Q: What chemical problem does this site pose?

A: The target is a bacterial four-helix bundle protein, and the site is a mostly helical surface where leucines and aromatic rings lie among arginines, threonines and other polar residues. A binder has to cover the greasy parts while leaving the polar groups with partners or access to water. All structures and outcomes here come from computational prediction, not measurement.

Q: These are the starting sequences.

Target: MNLMANYKNLIAWQKAHKLALLIYKLTESFPRHEQFALTTQLRRAVLSIPTNIVEGYNRKSKKEFVHFIDIALGSVAEVEYLLEFSVDLGYINEADIKESKMLIVEVGKLLWSIQKSQLQP

Binder: DDEDDVAEDLQYFVENIAPLKLEYDRLYREAVASGDPEAIAAVNREFNRTTLAAFKEWIRRRQ

Computed backbone of the complex, before any changes:
Amino acid sequence: MNLMANYKNLIAWQKAHKLALLIYKLTESFPRHEQFALTTQLRRAVLSIPTNIVEGYNRKSKKEFVHFIDIALGSVAEVEYLLEFSVDLGYINEADIKESKMLIVEVGKLLWSIQKSQLQP
Amino acid sequence: DDEDDVAEDLQYFVENIAPLKLEYDRLYREAVASGDPEAIAAVNREFNRTTLAAFKEWIRRRQ
């Protein structure tokens, strides 16, 4: 597993994975009418983050790796938006998403740093 | 908590969760291209069902 050889990428994956577990658990409380709408959208977006980190690292090309990290960064933004939207809809409150928001920030910073390091001459 | 646990979690994810997500991405693109809203809904339904099962099994194994 190539990801184990790069500590920063592994940390980004671990935090993204933890975020995915939190979101899957959090969305179990969403109303049934959201099961194939918002619940699915949130779960899809958050799982995209660790998946693209792993897939990017497997590609071995810097160009392909940066592409997958870029996708993961887009999914970080989507998760943040959908969590805030879920609060606005009254499905959860700000206290419920505190840990998830901290992980979103940490993952976003790590992925940005990883992507920047690959674009440096 | 240690490198062996991290390696086990990563291996499980790579073998059992990531493939489901990658297949979903492919099927989702095909469903969108078809223009059929029911095809999109079916792909989303299956993805939610299978990934939830995989996560629950993973949590059970770690207890």

How does this binder sit on the target?

A: It is a 63-residue minibinder that lays two helices across the site. The first runs past the target's W13, V54, T51 and L47, and the second past its F36, R43, L21 and H17. Each design makes substitutions in the binder and is compared with the best design so far.

Q: What does L52S, in the second helix, do?

A: Predicted affinity rises sharply. The leucine rests against the target's R43, whereas serine forms a hydrogen bond with it, and the binder's N48 gains a hydrogen bond to the backbone of the target's Q35. A small polar group probably suits this charged neighbour better than a bulky hydrocarbon. L52S is carried forward.

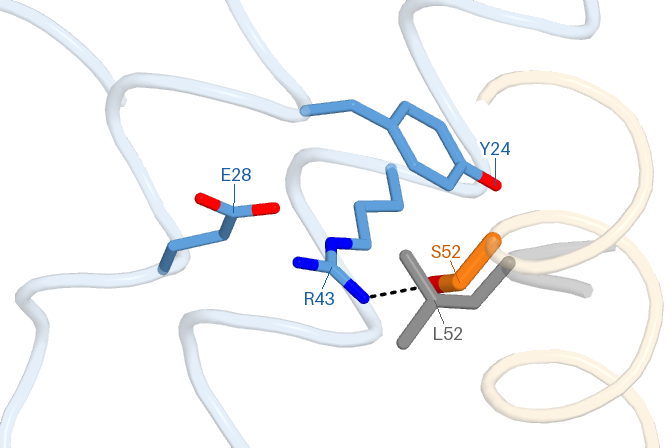
L52S is shown near the target's Y24, E28 and R43, with the old side chain gray, the new one orange and target residues blue. These views use one predicted model apiece and draw its polar contacts as dashes; the text goes by what most predictions agree on, which may be fewer bonds.

Q: And F47H, on the same helix?

A: It ranks far worse. The binder's F47 lies against the target's R43, R44 and L47, and with histidine the model finds no reliable arrangement for the complex. Arginine offers a hydrocarbon stem as well as a charge, so a smaller, more polar ring may be a poor cover for this patch.

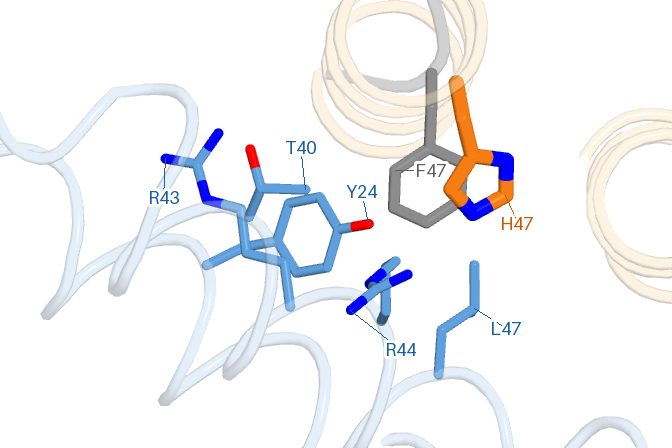
F47H is shown with the target's R43, R44 and L47.

Q: How do V6R, D9F and K21D fare together in the first helix?

A: The modelled interaction gets much weaker. Beforehand, V6 touches the target's L10, D9 its W13, and K21 its R44, L47, S48 and T51; afterwards the binder has no dependable placement. Replacing lysine's long chain with a short acid could forfeit a lot of packing, but the three effects cannot be separated.

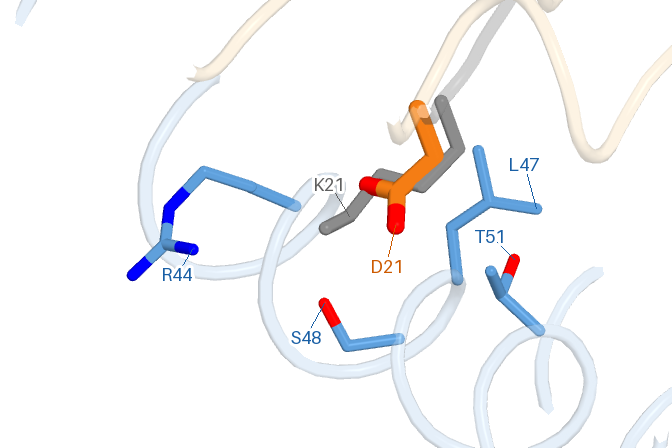
K21D is shown with the target's R44, L47, S48 and T51.

Q: What about F47N?

A: Predicted affinity falls steeply, and the binding geometry becomes uncertain. Asparagine can form hydrogen bonds, but it presumably cannot replace the broad nonpolar face that phenylalanine presents to the target's R43, R44 and L47. The binder keeps F47.

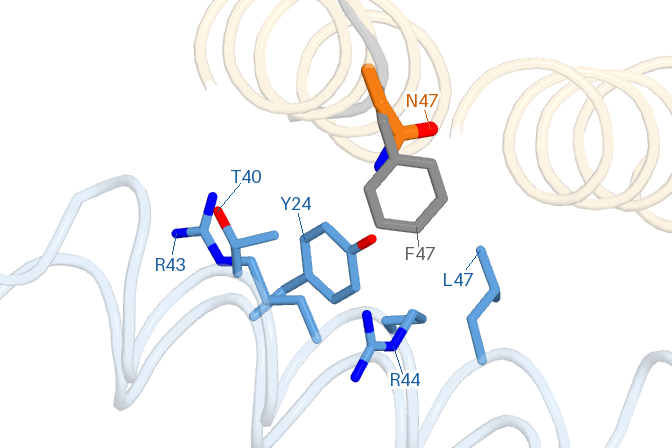
F47N is shown beside the target's R43, R44 and L47.

Q: What happens with A7E, near the start of the first helix?

A: The ranking hardly moves. Alanine and glutamate both touch the target's M4, so the added length and charge bring no new partner. The position appears tolerant, and the substitution is not retained.

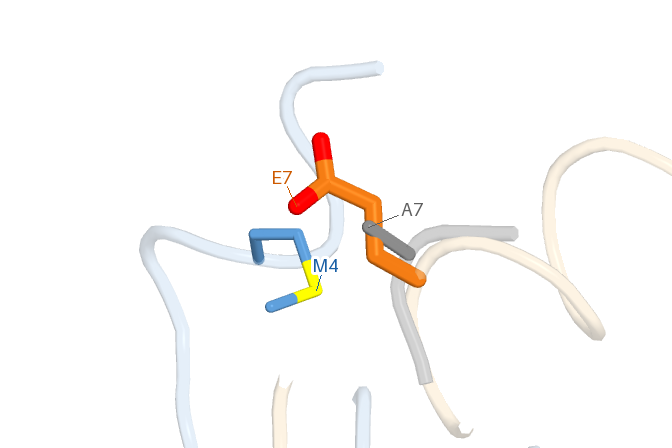
A7E is shown next to the target's M4.

Q: And Y28W, further along that helix?

A: It ranks about the same. Neither tyrosine nor tryptophan makes lasting contact with the target, so the larger ring seems to have nothing extra to cover. Y28 stays.

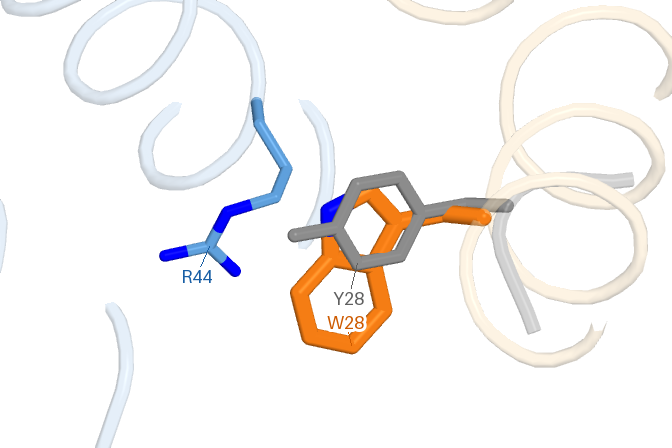
Y28W is shown with the target's R44.

Q: What comes of combining L10G and L22Q in the first helix with A41R in the second?

A: This design ranks far lower. The binder's L10 sits against the target's L3, M4 and W13, while glycine only grazes W13. The binder's A7 and V14 also lose their contacts with the target's M4 and V54.

There are gains: Q22 trades leucine's packing on the target's T51 and E55 for a hydrogen bond to E55, R41 leans on the target's F36, and K21 bonds to the target's S48. Lost packing and glycine's tendency to loosen helices may outweigh these, though no single substitution can be blamed.

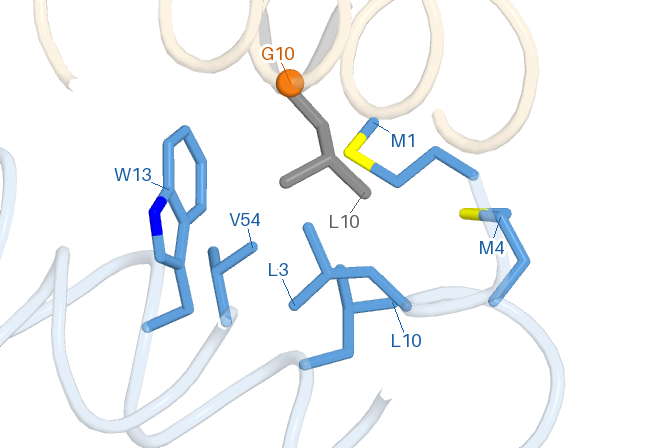
L10G is shown among the target's L3, M4 and W13.

Q: What does N44D do in the second helix?

A: The modelled interaction gets stronger. Asparagine touches the target's T40, and aspartate touches both T40 and F36. A negative charge may also suit the neighbourhood of the target's R43 and R44, although this design shows no salt bridge from D44. N44D joins L52S in the best design so far.

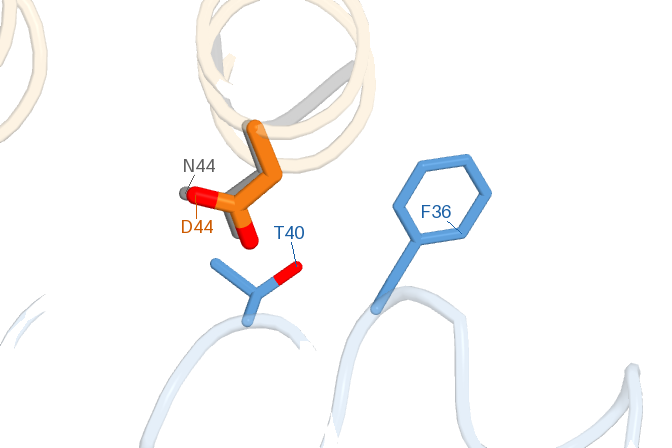
N44D is shown with the target's F36 and T40.

Q: How about T51F, F55V and W58I, all later in that helix?

A: Predicted affinity falls. The binder's T51 hydrogen-bonds to the target's Y24 and packs against Y24 and L47, but phenylalanine keeps only the L47 contact. F55 spans the target's H17, A20, L21, Y24 and L47, whereas valine reaches just Y24. I58 keeps tryptophan's contacts with the target's H17 and L21.

Elsewhere, D44 gains a salt bridge to the target's R44, while the binder's N48 loses its bond to R43 and I17 loses touch with the target's L47, among other shifts. Reduced coverage is a plausible cause, but the substitutions are not tested singly, and none is kept.

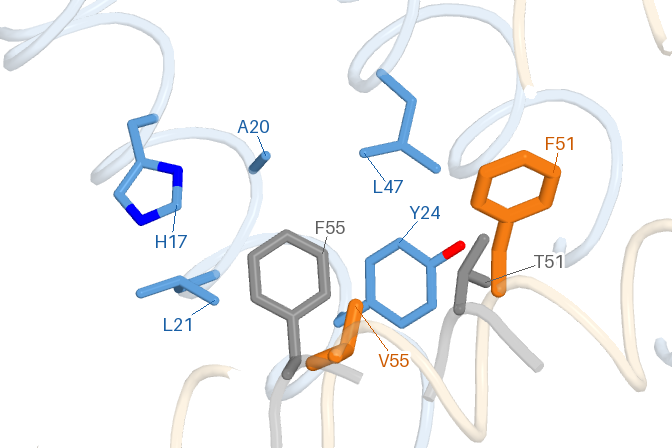
F55V and T51F are shown with the target's H17, A20, L21, Y24 and L47.

Q: What is the effect of F47L?

A: It ranks worse. The complex still has a defined arrangement, but leucine touches only the target's R44, giving up R43 and L47, and the binder's F55 slips off the target's H17. Since the loss is milder than with histidine or asparagine, nonpolar character probably does part of the job here and the ring's size and shape the rest.

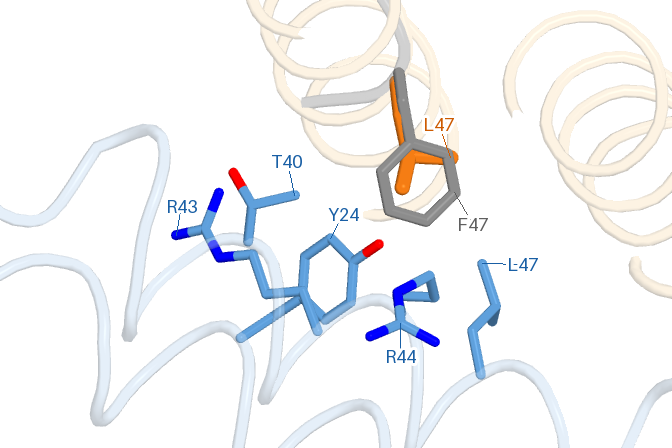
F47L is shown against the target's R43, R44 and L47.

Q: And F13L, in the first helix?

A: Predicted affinity drops a long way. The binder's F13 nestles among the target's W13, P50, T51 and V54, and with leucine no convincing complex emerges. Both side chains are hydrophobic, which suggests that this spot needs the reach and flat face of a ring.

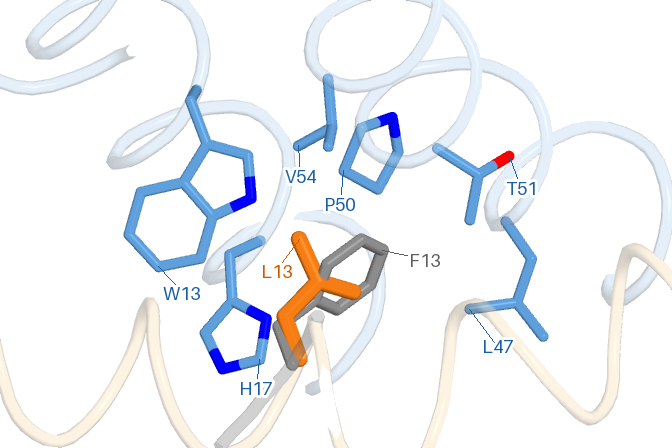
F13L is shown among the target's W13, P50, T51 and V54.

Q: What about L10Y, L22Q and F47N together?

A: The combination ranks far lower. In the best design so far, L10 touches the target's W13, L22 its T51 and E55, and F47 its R43, R44 and L47; the variant cannot be placed with confidence. F47N alone already causes a large predicted loss, so this says little about the other two.

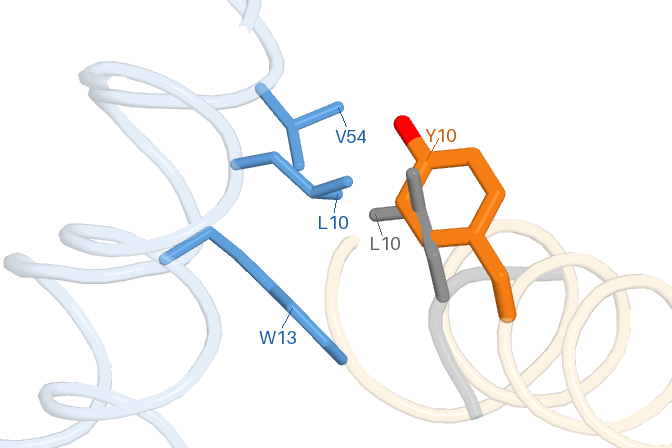
L10Y is shown with the target's L10, W13 and V54, with the variant laid onto the earlier design's pose.

Q: What does I59S do near the binder's C-terminus?

A: Predicted affinity is essentially unchanged. Isoleucine touches the target's L21, while serine has no persistent partner. This contact seems dispensable, perhaps because the binder's F55 and W58 also cover L21. I59 remains.

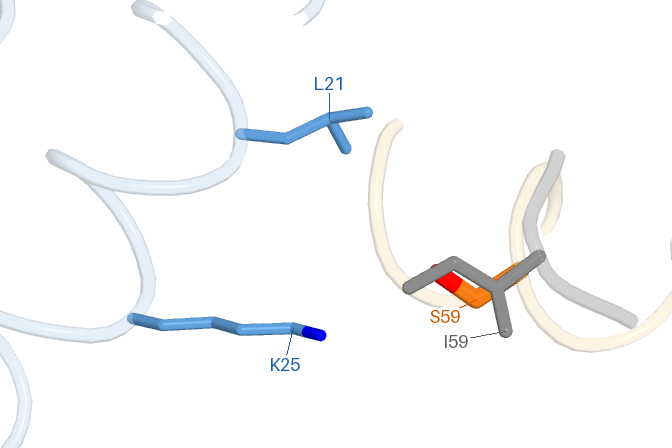
I59S is shown near the target's L21 and K25.

Q: How does Y24R, in the binder's first helix, fare?

A: It ranks much worse. Tyrosine both lies against the target's R44 and hydrogen-bonds to it, and with arginine the model settles on no trustworthy pose. The substitution removes the ring and puts a positive charge beside another, and either could account for the loss.

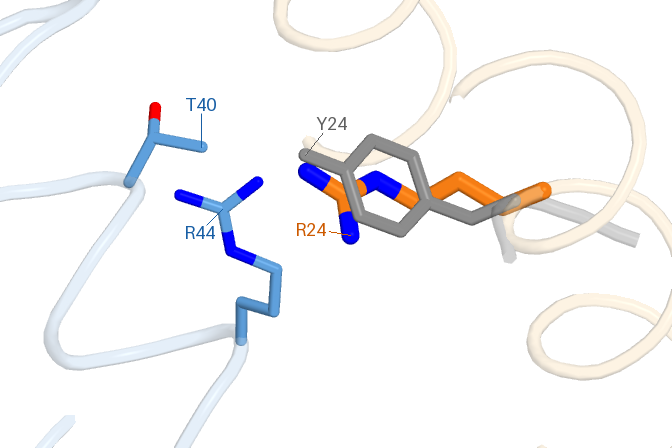
Y24R is shown with the target's T40 and R44, with the variant superimposed on the earlier design's pose.

Q: And D9M, on the same helix?

A: The modelled interaction is about as strong as before. Methionine keeps aspartate's contact with the target's W13 and adds H17, which the binder's F13 now touches too. Meanwhile, W58 loses the target's L21. These changes may offset one another, and D9 stays.

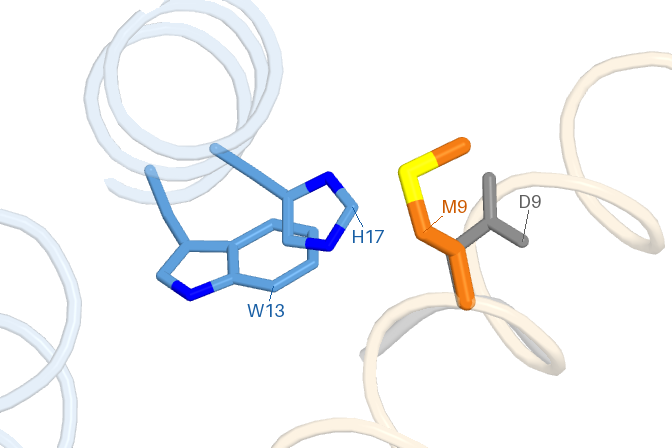
D9M is shown with the target's W13 and H17.

Q: What happens with Y24K, F47Y and N48G?

A: Predicted affinity falls sharply, and the binder's position is left unresolved. All three original residues engage the target's arginines: Y24 bonds to R44, F47 lies against R43, R44 and L47, and N48 bonds to T40 and R43. Lysine may repel R44, tyrosine may bury a hydroxyl, and glycine removes a side chain altogether. Their shares of the loss are unknown.

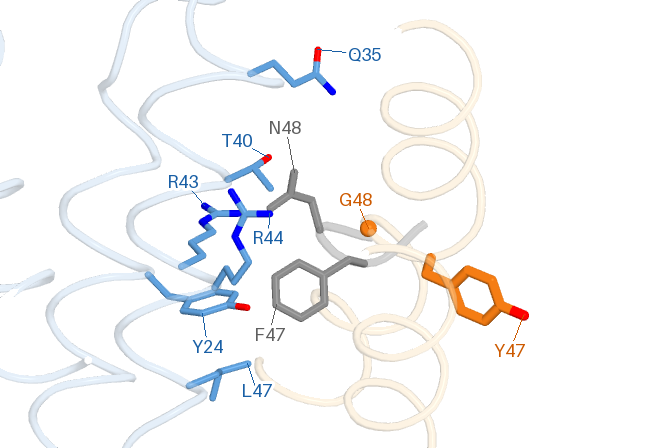
F47Y and N48G are shown with the target's T40, R43, R44 and L47, with the variant overlaid on the earlier design's pose.

Q: What about A7R, N48L and W58F?

A: This design ranks higher. Leucine gives up asparagine's hydrogen bonds to the target's T40 and R43 and instead packs against Q35, F36 and T40. F58 retains tryptophan's contacts with the target's H17 and L21, and neither alanine nor arginine at binder position 7 holds a contact. The binder's F13 also reaches the target's L47. Nonpolar packing near F36 is a reasonable explanation, but N48L is not isolated. All three are carried forward.

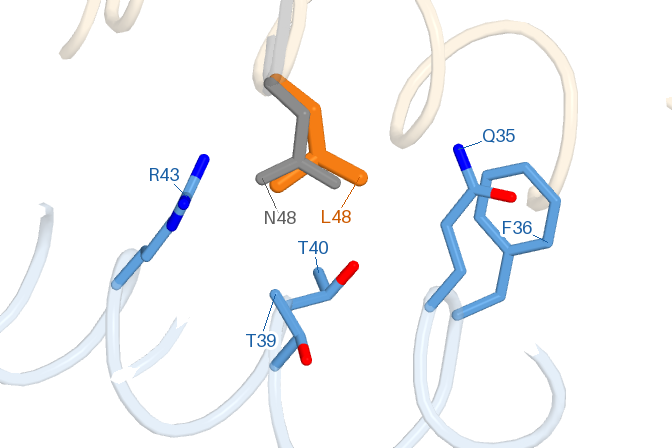
N48L is shown with the target's Q35, F36, T40 and R43.

Q: Which design is best overall?

A: The one carrying A7R, N44D, N48L, L52S and W58F, which ranks far better than the start and has a confidently modelled interface.

Its sequence is: DDEDDVREDLQYFVENIAPLKLEYDRLYREAVASGDPEAIAAVDREFLRTTSAAFKEFIRRRQ

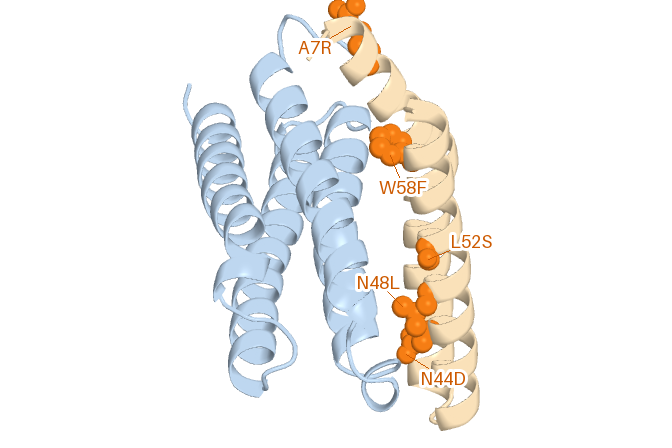
The whole final complex is shown with the target pale blue, the binder pale orange and side chains that differ from the start as orange spheres.

Q: What does this target want from a binder?

A: The predictions favor phenylalanine at binder position 13, against the target's W13, P50, T51 and V54, and at position 47, against its R43, R44 and L47. Leucine falls short at both, and histidine and asparagine do far worse at 47. They also favor tyrosine over arginine at position 24, facing the target's R44.

On the second helix, they favor aspartate at 44 and a small polar serine over leucine at 52, although serine's bond to the target's R43 does not persist in the best design. Leucine at 48 and phenylalanine at 58 are supported only as part of a combination. The binder's L10, K21, T51 and F55 look worth keeping, again on evidence from grouped substitutions, while positions 7, 9, 28 and 59 tolerate the changes tried.

The predictions argue against shrinking the central aromatic side chains, placing a positive charge at position 24, or counting on a new hydrogen bond to repay lost packing.